# Side-chain changes in a minibinder for an Actinophytocola protein

The target is a DUF3558 domain-containing protein from Actinophytocola, possibly a single domain of it: MLSGCSDEGANPTPASEPAEQTSLVIPEVGRPLEVGADACALLDERQRRELGLPGVVRGDGDGTCDLHRDAQRPDESDYLRIVVFAEGGLADQYAQCGTLDCSRWTTDSIDGYPVIRAADELTAKYRGCKIFLGVSDTSVVTFVDVAVGSGAGGEDCARAERAAGMVLVTLG

The starting design is a three-helix minibinder: MSMYSLFVLLLSADIPSSLPTAKFVLKQLEKLKKDAEDEDDDKAEDYQDFIEIVKRIIKKLEQ

In silico complex, binder last:
Amino acid sequence: MLSGCSDEGANPTPASEPAEQTSLVIPEVGRPLEVGADACALLDERQRRELGLPGVVRGDGDGTCDLHRDAQRPDESDYLRIVVFAEGGLADQYAQCGTLDCSRWTTDSIDGYPVIRAADELTAKYRGCKIFLGVSDTSVVTFVDVAVGSGAGGEDCARAERAAGMVLVTLG
Amino acid sequence: MSMYSLFVLLLSADIPSSLPTAKFVLKQLEKLKKDAEDEDDDKAEDYQDFIEIVKRIIKKLEQ
């Protein structure tokens, strides 16, 4: 008495993809740089003019500096925020991905220093850019670039990456 | 506070566990949306799109 063949739904629906927990390889910083708490000191006036962001709105000394195309019209002009974080390196930033969507994060390097491009739904929708520059195992400089109106400085990260390169010149 | 300033504030939170900041951004966006609706300003849809993103961020931070 032979039982028939087992039914074989051989077409597994792919499980939801686990893996957008992409394991970025975070390079170590080979030559650590010291970074002070004053983010506005990271770029001088000439560097800010070369970026097209000569206007400075200084925070109260909490490691944040806002650079504007026009400081008299901050809500109507491009700007770049620079934040110094001295409580951890790039690996510590990446470890926070449990609460953010990091599936689109990529790595690169600028002048031998590691960079994370932290792309996500927010930056894509609003044409912004966020990058983390690893200056040591305990310090990160973050660049948030926003282009207002027809500006395009944020969406391809080019201006933020130029600023990161300039910061490395300042610190080097 | 403009939508762009709120966007930069949220992106600048290198500490995604900053639930108070995300809630503050949400409240400001809801005010901007309501003001736009009261003035028949087409920007209300842009504010709503941002609100939905921020709500997903808040939900993830609360788990």

The target site includes strand residues Tyr79, Arg81, Lys130 and Val144, helical residues around Gln96 and from Glu121 to Tyr126, and loop residues such as Leu100, Val146 and Val148. Residues numbered 63 or below belong to the binder, and all higher numbers to the target.

Every structure here is a computed model, and every outcome is a prediction drawn from those models rather than a measurement. Each design is built from and compared with the working design, the best one so far.

## p.Phe50Tyr, p.Arg56Ile and p.Leu61Thr

What follows from these three changes in the binder's third helix?

The design is predicted to bind far worse. Phe50 originally packs against target Leu122 and Tyr126, Arg56 forms a salt bridge with Glu121, and Leu61 grazes Thr99. Isoleucine cannot keep that bridge, and tyrosine brings a hydroxyl to a hydrophobic contact. Either could matter, but the new complex is too uncertain to read.

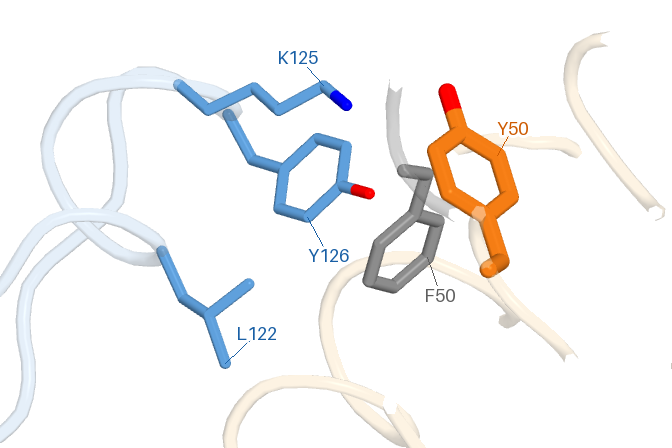
The binder's p.Phe50Tyr is shown near Leu122, Lys125 and Tyr126, with the old side chain gray, the new one orange and target residues blue. Here and below, any dashes link polar atoms that lie close in one sampled model; the text follows the consensus of the predictions, so the two can differ.

## p.Tyr4Trp, p.Ser5Phe and p.Lys60His

How does the binder fare with new rings in its first and third helices?

It scores below the working design. Tyr4 rests on target Val148, Ser5 hydrogen-bonds to Asp75, and Lys60 lies against Thr99 and Leu100. Phenylalanine gives up the serine hydroxyl and tryptophan needs more room, though no dependable model shows how the rings settle.

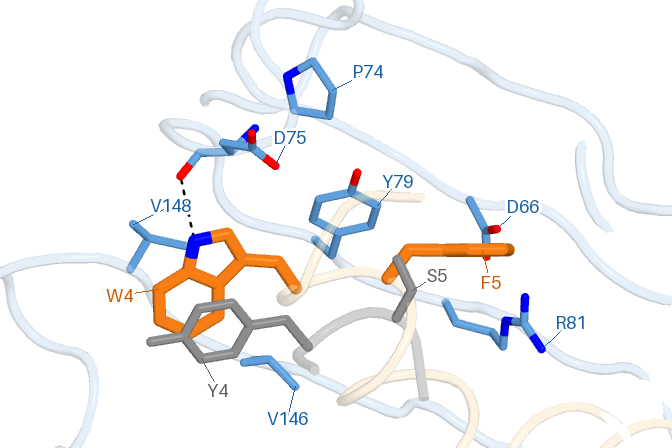
The changes p.Tyr4Trp and p.Ser5Phe appear with target Asp75, Tyr79 and Val148.

## p.Leu10Gln, p.Asp46Trp and p.Lys60Gln

What do a glutamine in the first helix and two changes in the third bring?

They are predicted to destabilize the complex, and its arrangement becomes uncertain. Glutamine makes Leu10's hydrophobic contact site beside target Leu122 polar, and removes Lys60's charge near Thr99 and Leu100. Tryptophan adds bulk at Asp46, which has a backbone hydrogen bond with Tyr126. Their effects cannot be separated.

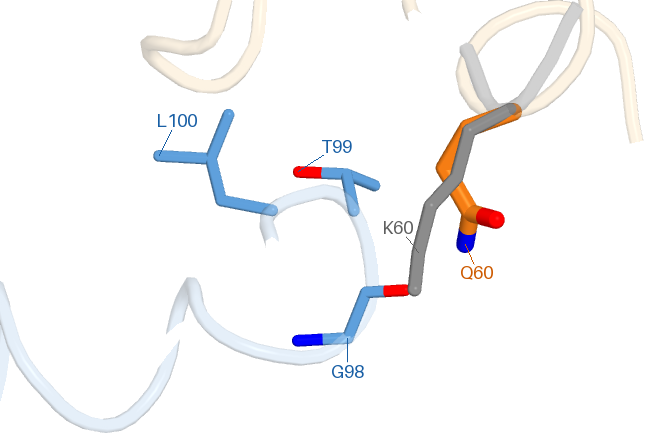
With the variant laid onto the earlier pose, p.Lys60Gln appears beside target Thr99 and Leu100.

## p.Asp14Leu

What happens when the loop after the first helix trades an acid for leucine?

The design is predicted to bind much worse, with no reliable placement on the target. Asp14 forms a salt bridge with target Lys130 in the starting design. Leucine cannot pair with that charge, a plausible cost, although aspartate may also help shape the loop.

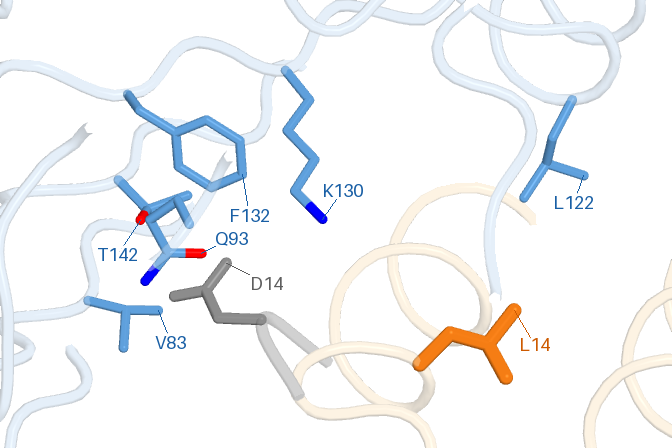
An overlay on the earlier pose shows p.Asp14Leu near target Val83, Lys130 and Phe132.

## p.Asp46Glu

How does lengthening this third-helix acid by one carbon affect the design?

The result is inferior by the score, and its binding geometry is unresolved. Asp46's hydrogen bond with target Tyr126 involves backbone, and glutamate keeps the charge, so the contacts do not explain the decline.

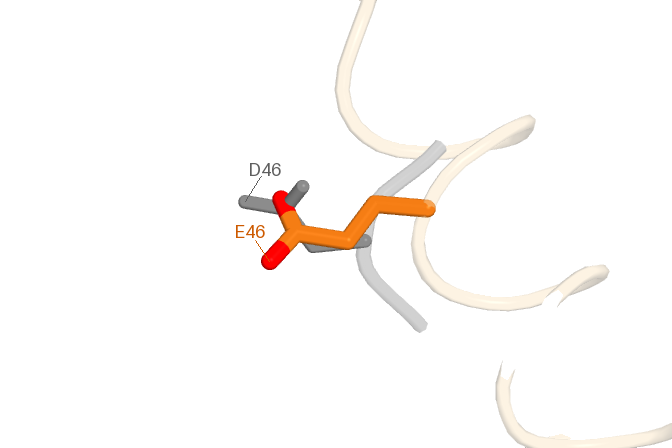
The change p.Asp46Glu is shown with no target residue close enough to draw.

## p.Leu9Glu, p.Asp14Leu and p.Asp49Glu

How does the loop leucine fare alongside glutamates in the first and third helices?

This design scores far below the working design and has no trustworthy pose. Leu9 only brushes target Arg81, while Asp49 packs against Lys125 and forms a salt bridge with it. Glutamate could suit either positive partner, but the pair fails to offset p.Asp14Leu, which is already costly alone.

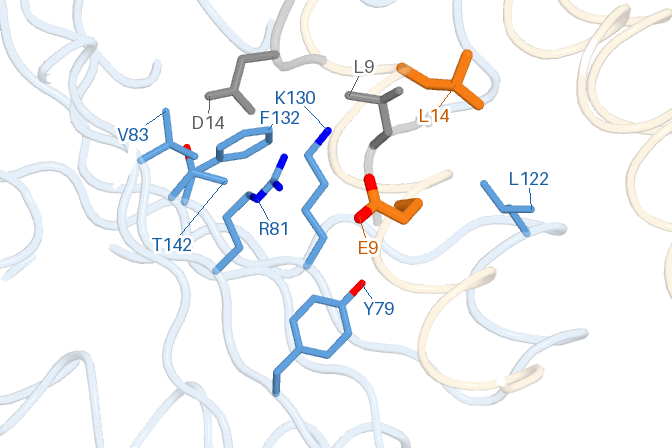
The changes p.Asp14Leu and p.Leu9Glu are overlaid on the earlier pose near target Arg81 and Lys130.

## p.Ser5Asp, p.Ile15Pro and p.Phe50Met

What comes of one change in each helix, including a proline at the start of the second?

The design is predicted to bind far better and becomes the working design, carrying all three changes forward. Ile15 has no steady partner, whereas Pro15 packs against target Gln96, taking over from Pro16. Proline often suits the start of a helix and may steady this one.

Flexible Met50 keeps phenylalanine's contacts with Leu122 and Tyr126, including the backbone hydrogen bond. Asp5 loses serine's bond to Asp75 and only skims that residue and Tyr79. Elsewhere, Tyr4 gains Val146, Phe7 gains Thr123, and Leu11 shifts its packing from Thr123 to Lys130. No single change can take the credit.

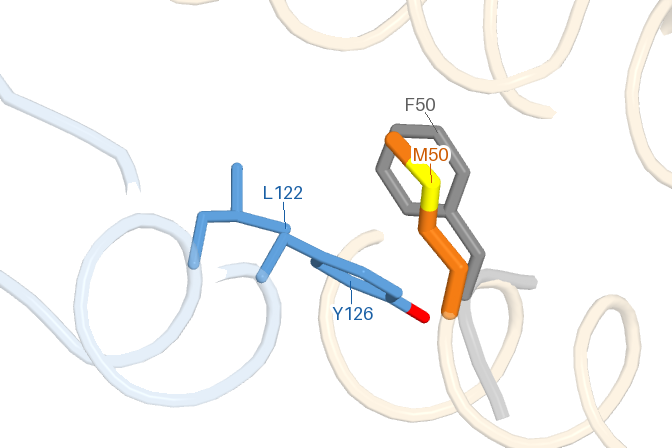
The change p.Phe50Met is shown beside target Leu122 and Tyr126.

## p.Ser2Arg, p.Met3Gln and p.Asp14Asn

What is the effect of two changes near the amino terminus and an amide in the loop?

They are predicted to destabilize the complex greatly. Arg2 loses serine's faint contact with target Asp75, and polar Gln3 barely reaches Tyr126, where methionine packs. Asp14 now rests against Phe85, as does Asn14, so a lost Lys130 bridge is not the explanation here. Packing also lapses between Phe7 and Gly128, Ser12 and Arg81, and Asp49 and Lys125, suggesting a wider loosening.

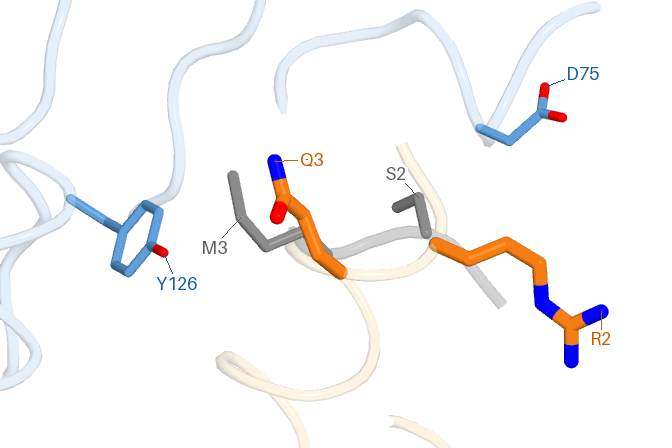
The changes p.Ser2Arg and p.Met3Gln appear with target Asp75 and Tyr126.

## p.Val8Ser

What does a small polar residue do in the middle of the first helix?

The design scores far below the working design. Val8 packs against target Tyr79, Arg81 and Val144. Serine still touches Tyr79 and adds a hydrogen bond to it, but loses the other partners, while Ser12 stops packing on Arg81. The new bond apparently cannot replace valine's hydrophobic fit against these strands.

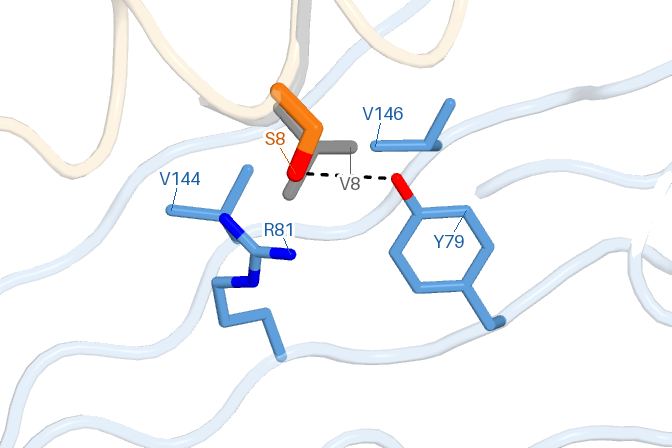
The change p.Val8Ser is shown among target Tyr79, Arg81, Val144 and Val146.

## p.Ser12Asp, p.Met50Leu and p.Arg56Thr

How does an acid in the first helix combine with two changes in the third?

Predicted binding is much worse, and the model cannot place the binder with confidence. Ser12 hydrogen-bonds to target Arg81, which aspartate could in principle complement. However, branched leucine may fit Leu122 and Tyr126 differently from methionine, and threonine gives up Arg56's bridge to Glu121. The cause remains open.

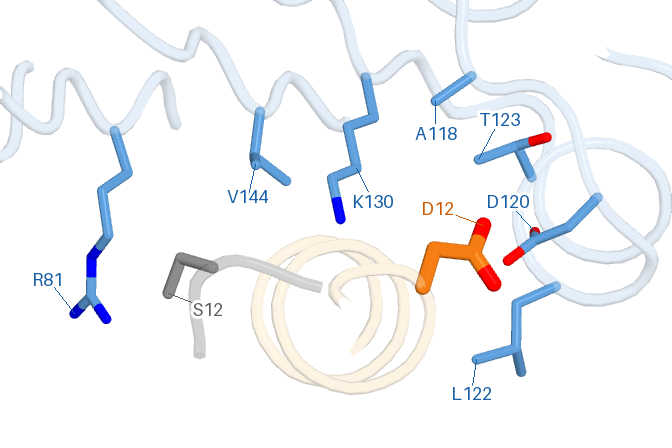
Laid onto the earlier pose, p.Ser12Asp appears near target Arg81, Lys130 and Val144.

## p.Asp5His, p.Phe7Ala and p.Lys60Arg

What results from two first-helix changes and a swap of basic residues in the third helix?

The design is inferior by the score. Phe7 spans target Leu122, Thr123, Tyr126, Gly128 and Val146, whereas alanine only grazes Tyr126. His5 gains packing on Asp75 and Tyr79 and a hydrogen bond to Pro74's backbone. Arg60 keeps lysine's partners, reaches Asp101 and bonds to Leu100's backbone. These peripheral gains may be outweighed by the lost central ring.

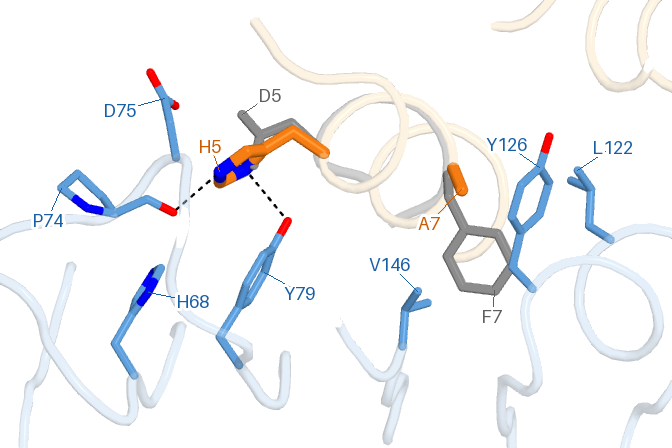
The changes p.Phe7Ala and p.Asp5His appear with target Asp75, Tyr79, Leu122 and Tyr126.

## p.Phe7Arg, p.Leu11Met and p.Arg56Asn

What happens when the first helix gains arginine and methionine while the third loses an arginine?

The design is predicted to bind far worse, leaving its new contacts uncertain. Arginine puts a charge in Phe7's largely hydrophobic seat. Methionine reshapes Leu11, which packs against target Lys130 and Val144, and asparagine cannot maintain the salt bridge to Glu121. Any of these could contribute.

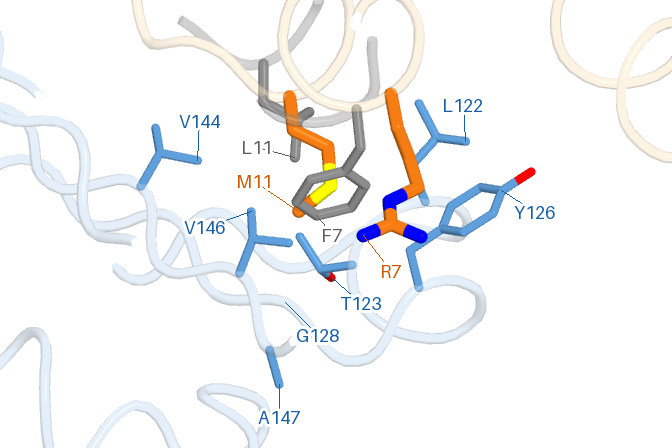
The changes p.Leu11Met and p.Phe7Arg are shown with target Leu122, Tyr126, Val144 and Val146.

## p.Asp49Glu, p.Ile53Tyr and p.Arg56His

How do these substitutions along one face of the third helix fare?

They score far below the working design and yield no convincing complex. Ile53 fits against target Glu121, Leu122 and Lys125, flanked by the Asp49–Lys125 and Arg56–Glu121 salt bridges. Tyrosine may crowd that space, while glutamate alters the reach of one bridge and mostly neutral histidine probably weakens the other.

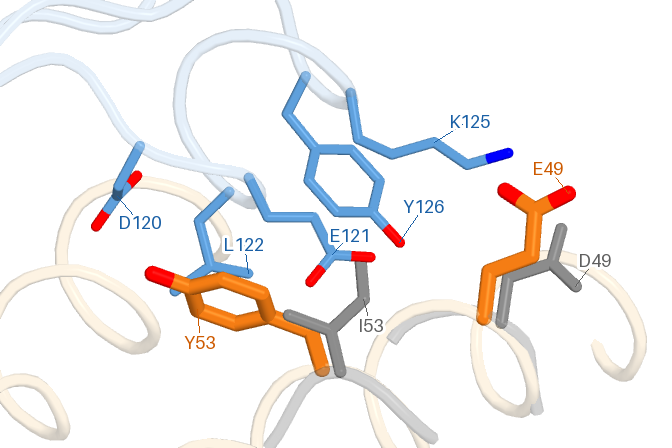
An overlay on the earlier pose shows p.Ile53Tyr and p.Asp49Glu near target Glu121, Leu122 and Lys125.

## p.Met3Ile, p.Tyr4Arg and p.Asp46Leu

What follows from two changes early in the first helix and a leucine in the third?

The design scores about level with the working design, which stays in place. Ile3 loses methionine's contact with target Tyr126, while Leu46 packs there more closely than aspartate. Arg4 keeps Val146, adds Asp78 and Tyr79, and trades packing on Val148 for hydrogen bonds to its backbone and to Ser150. These gains may balance lost packing elsewhere, at Arg81, Lys125 and Lys130.

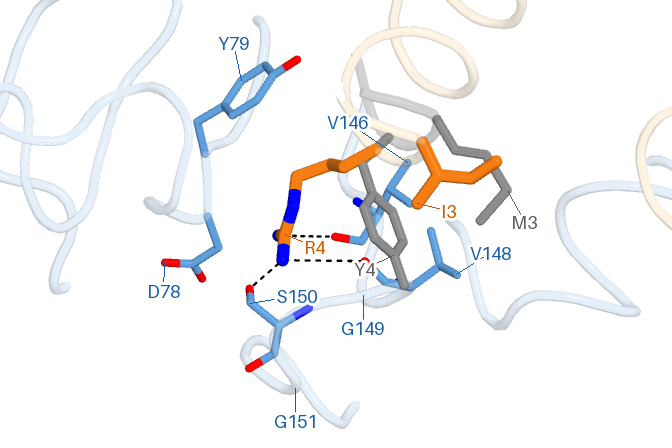
The changes p.Tyr4Arg and p.Met3Ile appear with target Asp78, Tyr79, Val148 and Ser150.

## p.Phe7Tyr, p.Leu11Lys and p.Asp49Asn

How does the design respond to a more polar first helix and one less acid in the third?

It is predicted to bind much worse, with no settled pose. Tyrosine adds a hydroxyl to Phe7's hydrophobic surroundings, and lysine puts positive charge where Leu11 meets target Lys130 and Val144. Asparagine removes the charge that pairs with Lys125. Each is a plausible cost, though none is isolated.

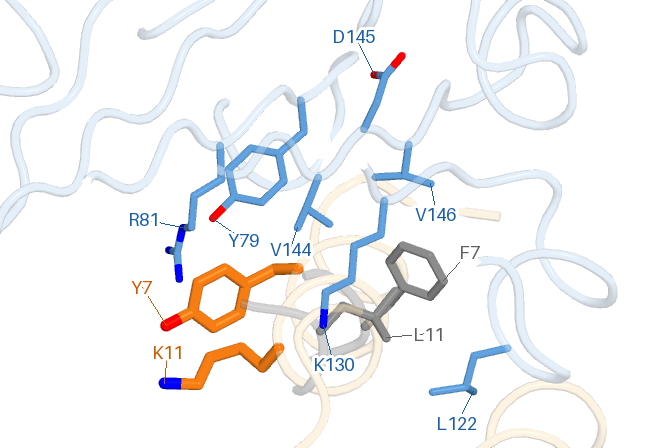
The changes p.Phe7Tyr and p.Leu11Lys are laid onto the earlier pose near target Leu122, Lys130 and Val144.

## p.Tyr4Gln, p.Asp5Leu and p.Asp46Asn

What do amides in the first and third helices do together with a new leucine?

The result is far inferior by the score. Gln4 keeps target Val146 but loses tyrosine's contact with Val148. Leu5, like aspartate, only skims the surface, now at Tyr79 and Arg81. Asn46 gains a backbone hydrogen bond with Tyr126 and Ser2 bonds to Asp75, while Ser12 loses packing on Arg81. These modest shifts do not clearly explain so large a drop.

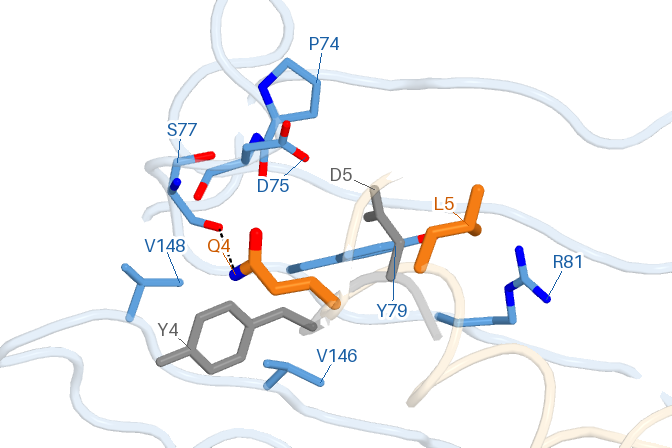
The changes p.Tyr4Gln and p.Asp5Leu appear with target Tyr79, Arg81, Val146 and Val148.

## p.Met50Ala

What happens when this third-helix side chain shrinks to a methyl group?

The change is predicted to stabilize the complex and is carried into the working design. Ala50 gives up methionine's packing on target Leu122 and Tyr126 but keeps the backbone hydrogen bond. Tyr4 now reaches Tyr126 and Leu11 regains Thr123, although Phe7 loses Thr123 and Gly128, and Leu10 loses Leu122. A small, helix-favoring residue may let the binder settle more comfortably.

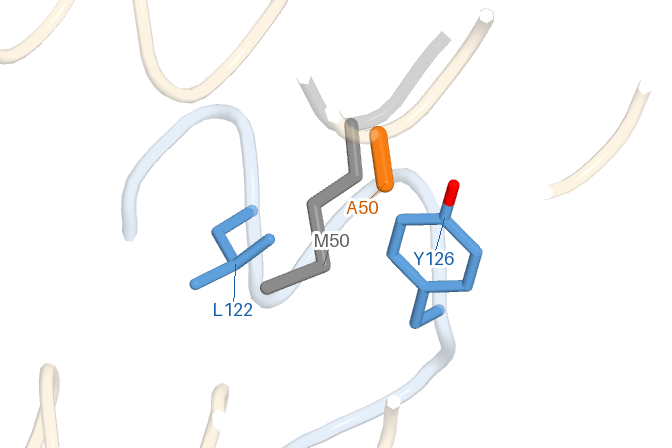
The change p.Met50Ala is shown beside target Leu122 and Tyr126.

## p.Phe7Ala, p.Ser18Glu and p.Lys60Arg

How do the earlier alanine and arginine fare with a glutamate in the second helix?

The design scores far below the working design, and its placement is unreliable. Ser18 has no steady target partner, and arginine keeps Lys60's charge beside Thr99 and Leu100. Removing Phe7's ring from Leu122, Tyr126 and Val146 is the likeliest cost, though that change is never tested alone.

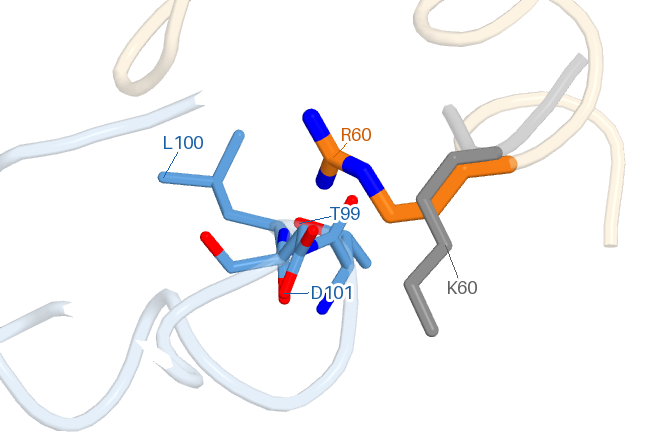
Overlaid on the earlier pose, p.Lys60Arg appears with target Thr99, Leu100 and Asp101.

## The resulting design and its interface

The best design carries p.Ser5Asp, p.Ile15Pro and p.Phe50Ala. It is predicted to bind far better than the start, with a confidently modeled interface.

Its sequence is: MSMYDLFVLLLSADPPSSLPTAKFVLKQLEKLKKDAEDEDDDKAEDYQDAIEIVKRIIKKLEQ

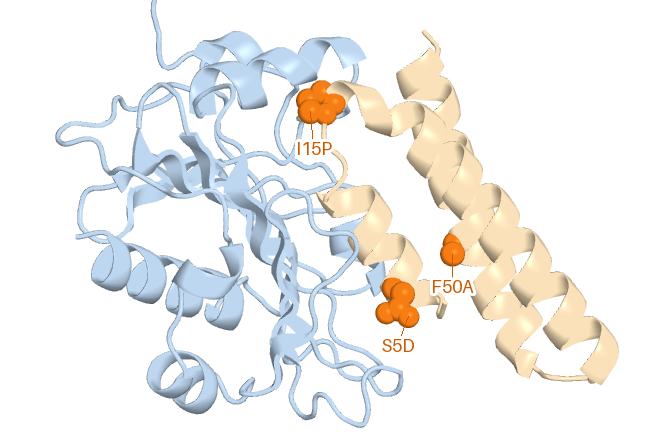
The whole final complex shows the target in pale blue, the binder in pale orange and side chains that differ from the start as orange spheres.

The predictions favor a hydrophobic face on the binder's first helix. Phe7 covers target Leu122, Tyr126 and Val146, Val8 fits against Tyr79, Arg81, Val144 and Val146, and Leu11 meets Leu122, Thr123, Lys130 and Val144. Around them, Met3 and Tyr4 pack on Tyr126, Asp5 hydrogen-bonds to Tyr79, Ser12 bonds to Arg81, and Pro15 rests on Gln96.

On the third helix, they favor small Ala50 and aliphatic Ile53, between an acid at 49 for target Lys125 and a base at 56 for Glu121. Lys60 extends the interface to Thr99 and Leu100.

The clearest changes to avoid are serine at 8 and, at least in the starting design, leucine at 14 and glutamate at 46, each unfavorable alone. Combined changes also argue, less directly, against removing Phe7's ring, charging positions 7 or 11, or breaking the salt bridges. Extra hydrogen bonds are not expected to make up for lost central packing.